# Mutations in a minibinder modelled against an actinomycete carbonic anhydrase

The target was a carbonic anhydrase from Actinomycetes.

Target sequence: MSDPLSTWKRMSTGNEIGVHPVGIRNAVRVADKPLAAVFRCADAGLPSELVFGQRWGSLVDVSTWGHVIDVGVLATLEYAVESLEVPLVVVLGHDDCGAMRAAMQAWTEAALPDGATRIAVEHAIGSMVRRGADKASLEAVTAAHVAETGLALLERSRVIARRVDAGRCAIVCATADARGWIRAWATVGAVGEDADSLLECV

Starting binder sequence: SEPPPDFLLGYDDNLSMDEIFDRAKKALDYYMKKYESKIPKEYDKRFEKLKKKYPNDPDAFLDAVKELIFDVVDNA

Here is the predicted structure of the unmutated complex.
């Protein structure tokens, strides 16, 4: 049985060794159980299986611009965590993220966009202010927002929080750089000690 | 020390099969050391079988080596 630590080790190793995406034939398994869920920014250029070196269909992959949480995202992640019983949720930001640039620009200019993109920009601004990254680099803003997104999943979903508290699921908050390489910024749950000191929620 | 430089199991169209074998072996050795494998000779034998099975098919070879490396990680 997969647990959060072994699942994260496998996905981290897949990221490090690069990827040959298995063709669609190998991913046509209807009843296969996914390894993990990935919640990421829609602007990210690489598919999650490619980033993590996993076969097609191995990941529940959900994305929104700036990985803003809405009811559809929560429903998808709760399904993955409770019904599919994935032991890992990865919140995945990326280098040169347009949503983070938009948030930094909106904060500097004190002007929010019209329309629905305002929601993503407001949430990213909130993340960077709460983490003290409001005058920092794009990388620091991005790191702040993935960490705050992970915390928000726990705050807004009792389903996810229960599985994490029981040790049956973990959350990793990470970014991918332009080469697709992963850096973990914050974790909740039993995924090792490399980044878990970055979360301040207790 | 650092991971092998650019030991990516991804494609470089300019690599010969011998270069691919060498990089893949370095990657396997790296992960066997990192996770302190208790059966390195067994993984070495499986690696040599993969070279014989896919002597001129870099995609199939690298996919199989990736699964071999995942076995190292899963059994650590």
């Amino acid at each position: 049985m997969s647990d959060p630590l072994s699942t994260w080790k496998r996905m981290s190793t897949g990221n490090e060794i690069g990827v040959h995406p298995v063709g669609i034939r190998n991913a046509v398994r209807v009843a296969d159980k996914p390894l993990a869920a990935v919640f990421r920014c829609a602007d990210a250029g690489l598919p999650s299986e490619l980033v993590f070196g996993q076969r097609w269909g191995s990941l529940v992959d959900v994305s929104t611009w700036g990985h803003v949480i809405d009811v559809g995202v929560l429903a998808t992640l709760e399904y993955a965590v409770e019904s599919l019983e994935v032991p890992l949720v990865v919140v995945l930001g990326h280098d040169d993220c347009g949503a983070m640039r938009a948030a930094m620009q909106a904060w500097t200019e004190a002007a929010l966009p019209d329309g629905a993109t305002r929601i993503a920009v407001e949430h990213a601004i909130g993340s960077m202010v709460r983490r003290g990254a409001d005058k920092a680099s794009l990388e620091a803003v991005t790191a702040a927002h993935v960490a705050e997104t992970g915390l928000a999943l726990l705050e807004r979903s009792r389903v996810i929080a229960r599985r994490v508290d029981a040790g049956r699921c973990a959350i990793v908050c990470a970014t991918a750089d332009a080469r697709g390489w992963i850096r973990a910024w914050a974790t909740v749950g039993a995924v090792g000690e490399d980044a878990d000191s970055l979360l301040e929620c207790v | 020390s650092e991971p092998p430089p650019d030991f990516l199991l991804g494609y470089d169209d300019n690599l010969s099969m011998d270069e691919i074998f060498d990089r893949a072996k370095k990657a396997l050795d790296y992960y066997m050391k990192k996770y302190e494998s208790k059966i390195p000779k067994e993984y070495d034998k499986r690696f040599e079988k993969l070279k014989k099975k896919y002597p001129n098919d870099p995609d199939a070879f690298l996919d199989a080596v990736k699964e071999l490396i995942f076995d190292v990680v899963d059994n650590a």

All structures and outcomes described here were computed, and none was measured in an experiment.

## Glu67Trp

The Glu67Trp variant was predicted to bind worse than the starting design. Glu67, in the binder's third helix, had formed a salt bridge with target Arg55, and with tryptophan the complex could not be modelled reliably. A bulky, neutral ring was probably a poor substitute for a carboxylate facing arginine.

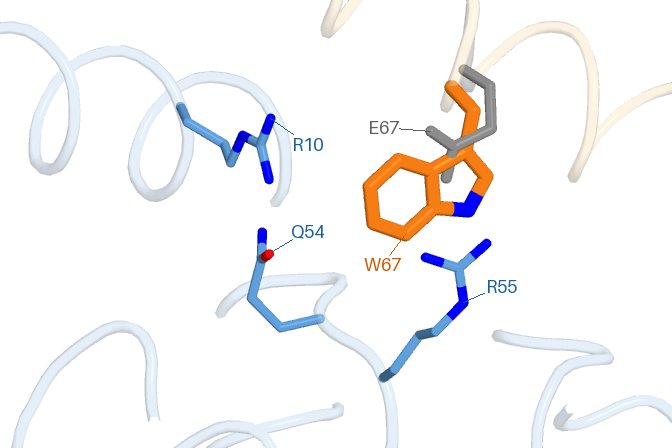
Glu67Trp beside target Arg10, Gln54 and Arg55, with the old side chain gray, the new one orange and target residues blue. Each close-up shows one of several predicted models, with close polar atoms joined by dashes; only those that persist from model to model count as bonds in the text.

## Asp74Arg

Asp74Arg was predicted to be very harmful. Near the end of the third helix, binder Asp74 had paired with target Arg10, whereas the variant had no dependable placement. Reversing the charge presumably turned attraction into repulsion.

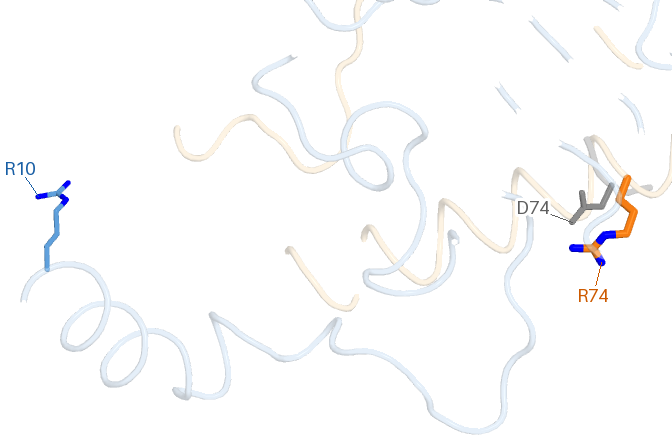
Asp74Arg with target Arg10.

## Leu9Asn

Leu9Asn, in the binder's N-terminal loop, was predicted to be harmless. Leucine had packed against target Ile17 and shared a backbone hydrogen bond with it; asparagine only grazed target Ile17, Gly18, Val19 and Trp181. Binder Lys66 also lost its hydrogen bond to the backbone of target Gly53. These losses evidently cost little, but the mutation brought no gain and was not kept.

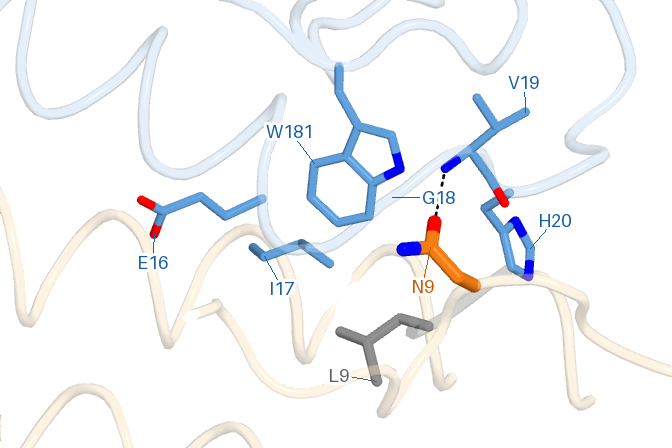
Leu9Asn with target Glu16 through His20 and Trp181.

## Phe70Leu

Phe70Leu was predicted to destabilize the complex severely. From the third helix, binder Phe70 had lain against target Arg10, Thr13, Gly14 and Gln54, and the leucine variant gave no trustworthy binding arrangement. Glycine leaves a helix surface open to a broad, flat ring, which a branched aliphatic side chain may have been unable to replace.

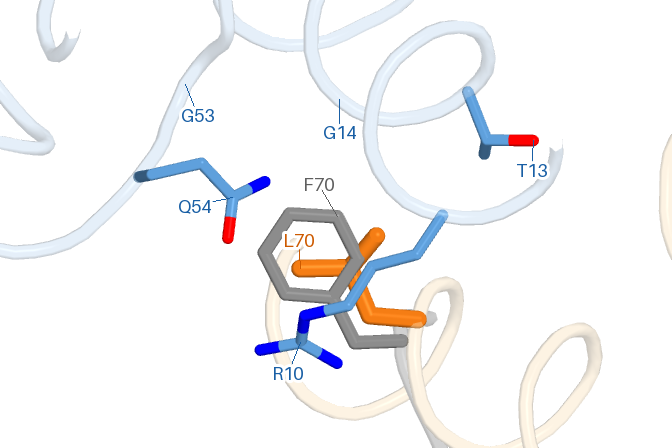
Phe70Leu with target Arg10, Thr13, Gly14, Gly53 and Gln54.

## Val73Gly

Val73Gly left predicted binding about the same. Valine, in the third helix, had packed on target Lys9 and Thr13, while glycine made a backbone hydrogen bond to that lysine. The binder shifted: its Leu8 reached target Ile17, its Tyr35 hydrogen-bonded to target Thr13, and its Glu67 replaced Asp74 as the partner of target Arg10. These gains may have offset the missing side chain. The mutation was not adopted.

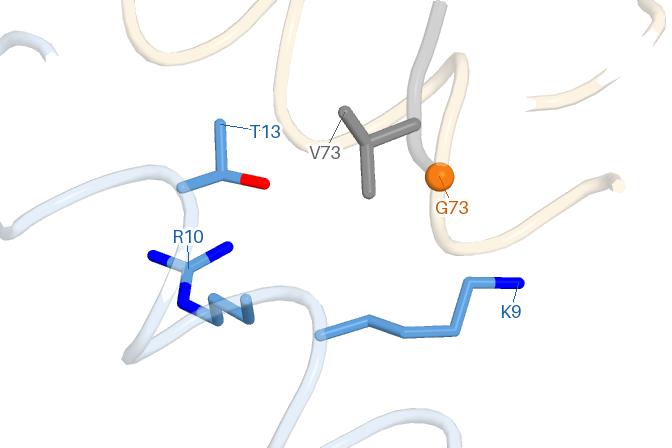
Val73Gly with target Lys9, Arg10 and Thr13.

## Asp63Gln, Ile69Tyr and Asp74Val

The variant combining Asp63Gln, Ile69Tyr and Asp74Val was far inferior by the score. These third-helix mutations removed the acids paired with target Arg55 and Arg10 and enlarged a side chain that had rested on target Ile17. No reliable complex emerged. Lost charge pairing and crowding were both plausible causes, but could not be separated.

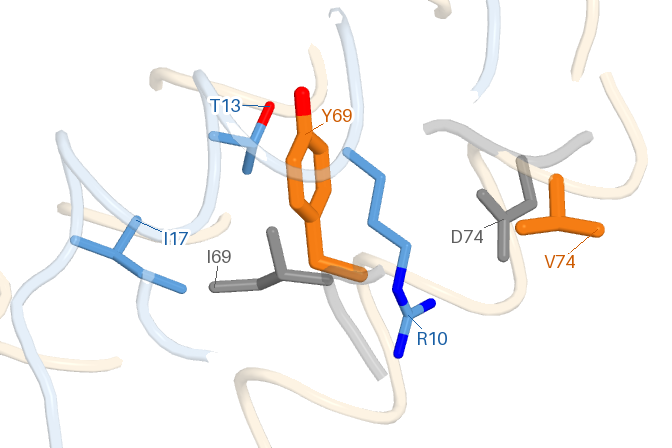
Asp74Val and Ile69Tyr, with the variant laid onto the earlier design's pose, beside target Arg10, Thr13 and Ile17.

## Asp74Glu

Asp74Glu was predicted to be helpful, and this variant became the working design. Glutamate retained the salt bridge with target Arg10 and added packing against that residue and target Ser6. As the binder repositioned, its Glu67 also paired with Arg10. The additional methylene probably supplied reach and contact surface while preserving the complementary charge.

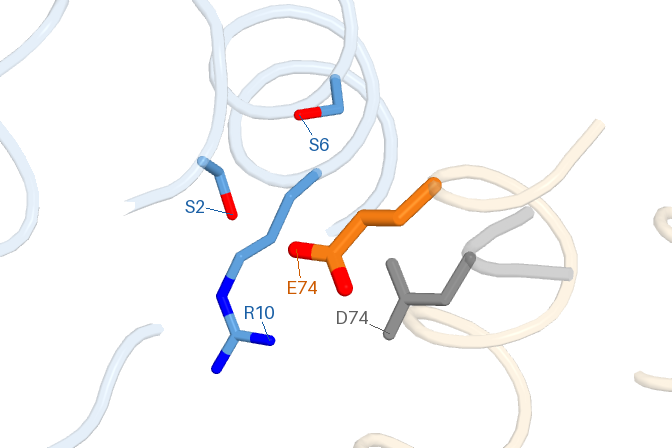
Asp74Glu with target Ser2, Ser6 and Arg10.

## Tyr35His, Asp63Pro and Phe70Met

With Tyr35His, Asp63Pro and Phe70Met together, the modelled interface deteriorated sharply, leaving the binder's position uncertain. In the working design, first-helix Tyr35 had packed on target Lys9, and Asp63 had touched target Arg29 and paired with target Arg55. Losing the binder's Phe70 ring may have sufficed, given the leucine result, although proline could also have disrupted the third helix.

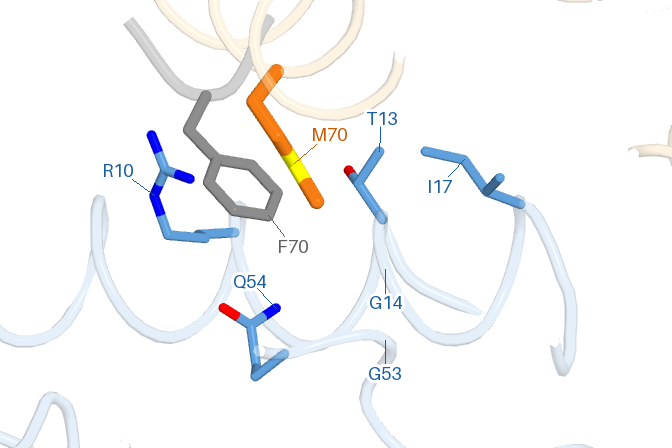
Phe70Met with target Arg10, Thr13, Gly14, Ile17, Gly53 and Gln54.

## Asp59Leu, Asp63Glu and Ala76Leu

The combination of Asp59Leu, Asp63Glu and Ala76Leu was predicted to bind worse. In the third helix, binder residue 59 traded a faint contact with target Ala27 for one with target His20, while Glu63 kept the bridge to target Arg55 but not the packing on target Arg29. The terminal leucine found no steady partner, where alanine had brushed target Lys9. The binder moved, and its Glu67 stopped packing on Arg55. The leucines apparently offered little compensation, though no single mutation could be blamed.

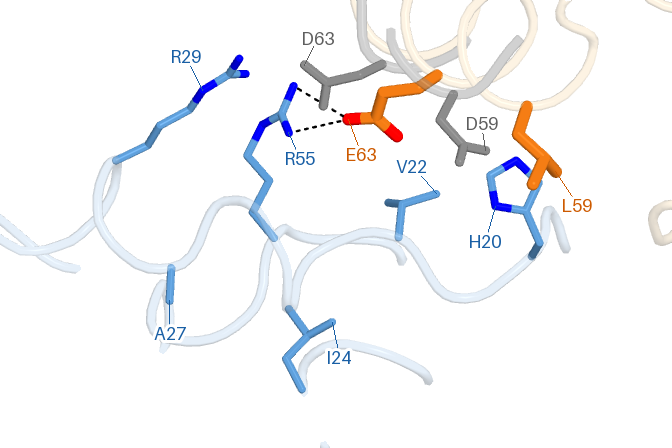
Asp63Glu and Asp59Leu with target His20, Val22, Ile24, Ala27, Arg29 and Arg55.

## Pro4Ile

Pro4Ile was predicted to be harmless. Both proline and isoleucine at this binder loop position packed on target Trp181, suggesting that either nonpolar side chain served. The working design retained proline.

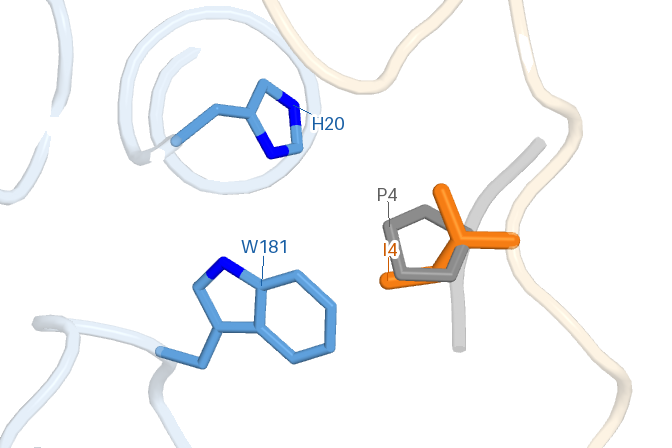
Pro4Ile with target His20 and Trp181.

## Lys34Glu

The Lys34Glu variant was about level with the working design by the score. Lysine, in the first helix, had formed a salt bridge with target Glu16; glutamate made no persistent target contact. Binder Tyr11 and Lys66 gained packing on target His20 and Gly53, respectively. The bridge thus appeared dispensable, perhaps because those contacts compensated, but lysine was kept.

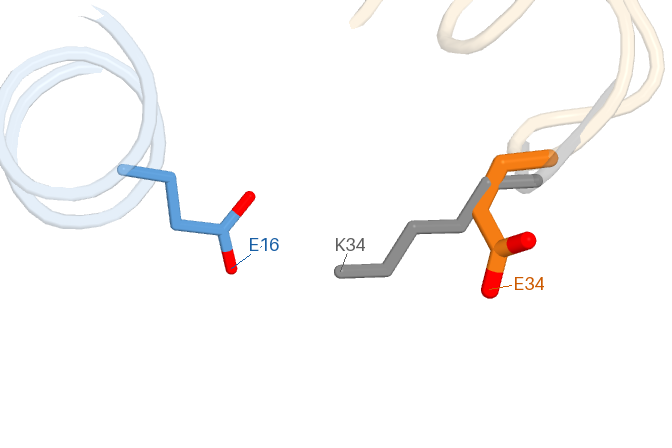
Lys34Glu with target Glu16.

## Leu8Val

Leu8Val was predicted to be harmful. In the binder's loop, leucine had only brushed target Ile17, whereas valine packed on target His20. This apparent gain in contact did not explain the poorer outcome.

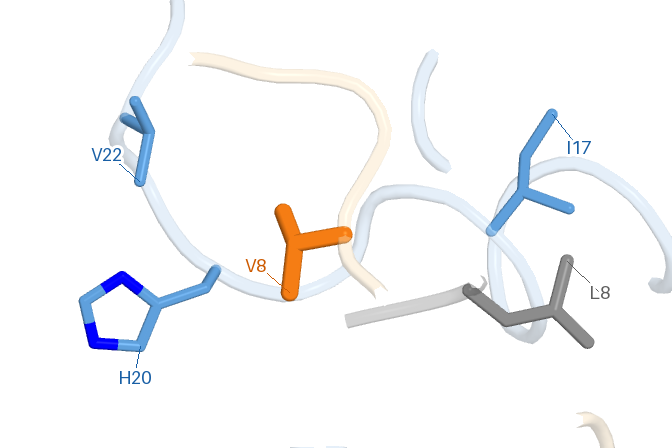
Leu8Val, with the old binder laid onto the new pose, beside target Ile17, His20 and Val22.

## Lys66Arg

Lys66Arg was predicted to stabilize the complex and was carried into the working design. Like lysine, the third-helix arginine hydrogen-bonded to the backbone of target Gly53, but with the binder shifted it also packed on that glycine and target Ile17. Its flat guanidinium group probably suited a site offering both a backbone carbonyl and a surface to lie against.

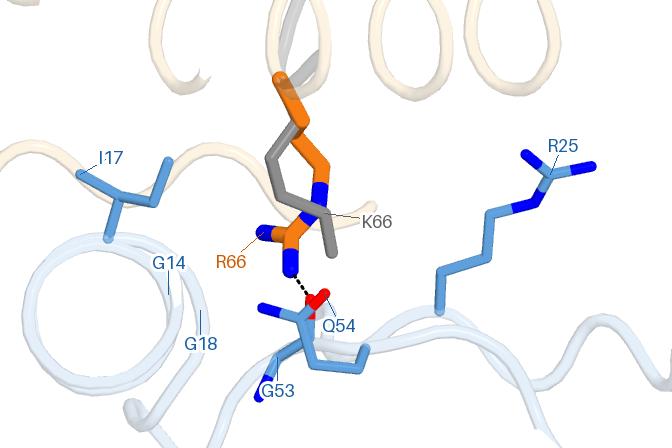
Lys66Arg with target Gly14, Ile17, Gly18, Arg25, Gly53 and Gln54.

## Phe70Ser

The Phe70Ser variant was predicted to bind far worse, and no credible arrangement was found for it. Small, polar serine presumably could not cover the patch formed by target Arg10, Thr13, Gly14 and Gln54. Together with the leucine result, this suggested a need for the ring's size and shape.

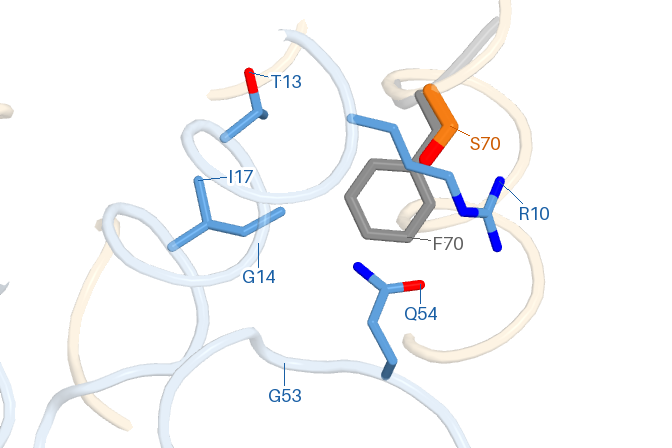
Phe70Ser, with the variant laid onto the earlier design's pose, beside target Arg10, Thr13, Gly14, Ile17, Gly53 and Gln54.

## Tyr31Leu, Arg66Asn and Glu74Asp

Together, Tyr31Leu, Arg66Asn and Glu74Asp were predicted to be very harmful. In the binder's first helix, Leu31 preserved packing on target Thr13 and Ile17 but lacked tyrosine's hydrogen bond to target Glu16. Binder Asn66 left target Ile17 and Gly53 to pack on target Val19 and bond to its backbone, while Asp74 kept only the bridge to target Arg10.

The binder shifted, and although its Tyr30 bonded to target Glu16, its Leu9, Tyr35 and Phe70 lost packing on target Ile17, Lys9 and Thr13, respectively. Undoing both earlier gains probably contributed, but each mutation's share remained unknown.

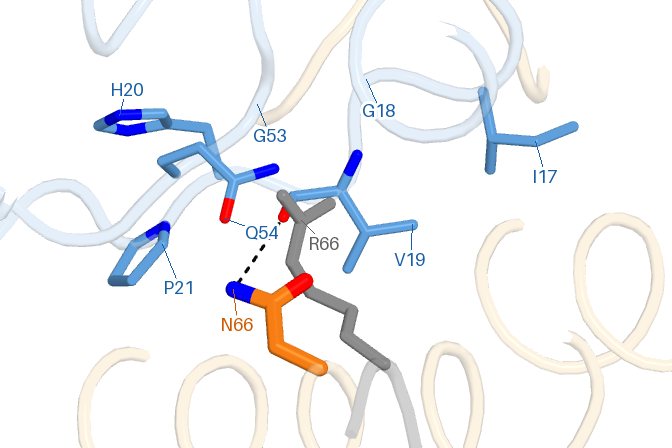
Arg66Asn with target Ile17 through Pro21, Gly53 and Gln54.

## Phe7Leu, Leu8Lys and Ile69Val

The modelled interface improved with Phe7Leu, Leu8Lys and Ile69Val, and all three entered the working design. In the binder's loop, residue 7 still only skimmed target Ile17, while Lys8 replaced faint contacts with target Ile17 and His20 by a hydrogen bond to the backbone of target Glu16. Third-helix Val69 gave up packing on Ile17 and merely grazed target Thr13.

Elsewhere, binder Asp63 and Arg66 packed on target His20, with Asp63 also hydrogen-bonding to it, while binder Pro4 and Phe70 lost packing on target Glu16 and Gln54, respectively. The new contacts may have outweighed the losses, but no mutation could be credited individually.

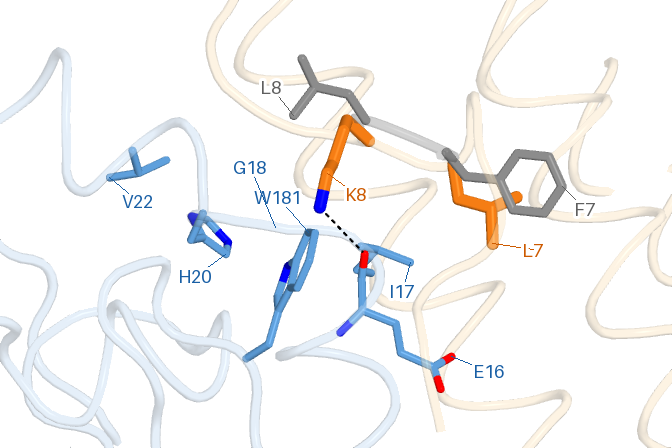
Leu8Lys and Phe7Leu with target Glu16, Ile17, Gly18, His20, Val22 and Trp181.

## Tyr35Phe

The Tyr35Phe variant was inferior by the score. Either ring packed on target Lys9 from the first helix. Binder Arg66 lost packing on target Pro21, while binder Glu2 paired with target Arg179, and binder Lys8 and Phe70 packed on target Trp181 and Gln54, respectively. These mixed changes did not clearly explain why removing the hydroxyl was unfavorable.

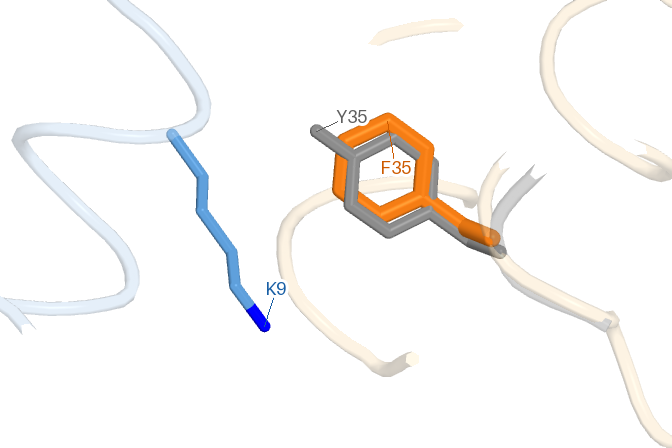
Tyr35Phe with target Lys9.

## Glu74Arg

Glu74Arg was predicted to destabilize the complex. Arginine still packed on target Ser6 but lost both the salt bridge and the packing with target Arg10. Binder Tyr35 also left target Lys9, while binder Pro4 regained target Glu16. As with Asp74Arg, a positive charge seemed ill suited to facing Arg10.

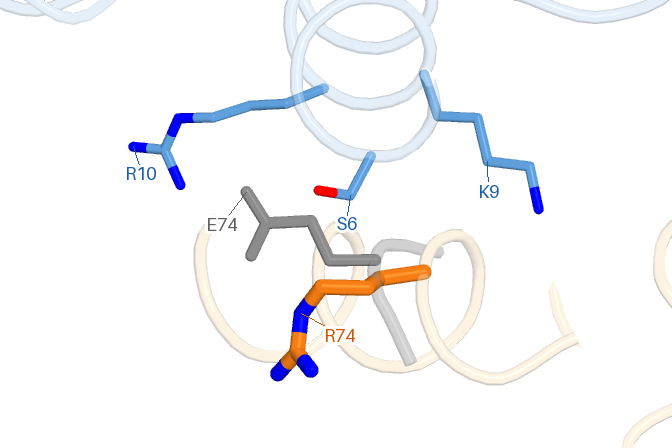
Glu74Arg with target Ser6, Lys9 and Arg10.

## The final design and the target's preferences

The best design carried Phe7Leu, Leu8Lys, Lys66Arg, Ile69Val and Asp74Glu. It was predicted to bind far better than the starting design, and its interface was modelled with confidence.

Final binder sequence: SEPPPDLKLGYDDNLSMDEIFDRAKKALDYYMKKYESKIPKEYDKRFEKLKKKYPNDPDAFLDAVRELVFDVVENA

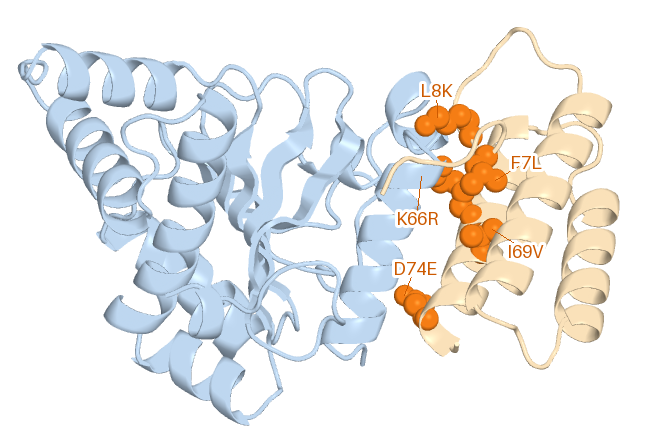
The whole final complex, with the target pale blue, the binder pale orange and side chains that differ from the start as orange spheres.

The predictions favored an interface carried by the binder's third helix. Phenylalanine at binder position 70 covered target Arg10, Thr13, Gly14 and Ile17. Arginine at 66 packed on target Ile17, His20 and Pro21 and bonded to the backbones of target Gly18 and Gly53. Acidic side chains matched the target's arginines: binder Glu74, preferred over aspartate, engaged Arg10, and binder Glu67 bridged Arg10 and Arg55. Binder Asp63 and Asp59 paired with target Arg55 and Arg25, respectively, although neither was tested alone.

In the first helix, the predictions favored tyrosine over phenylalanine at binder position 35, against target Lys9, while binder Tyr31 provided packing and a hydrogen bond to target Glu16. Binder positions 4, 9, 34 and 73 tolerated the substitutions tried. The models argued against leucine or serine at binder position 70, arginine at 74, tryptophan at 67 and valine at 8.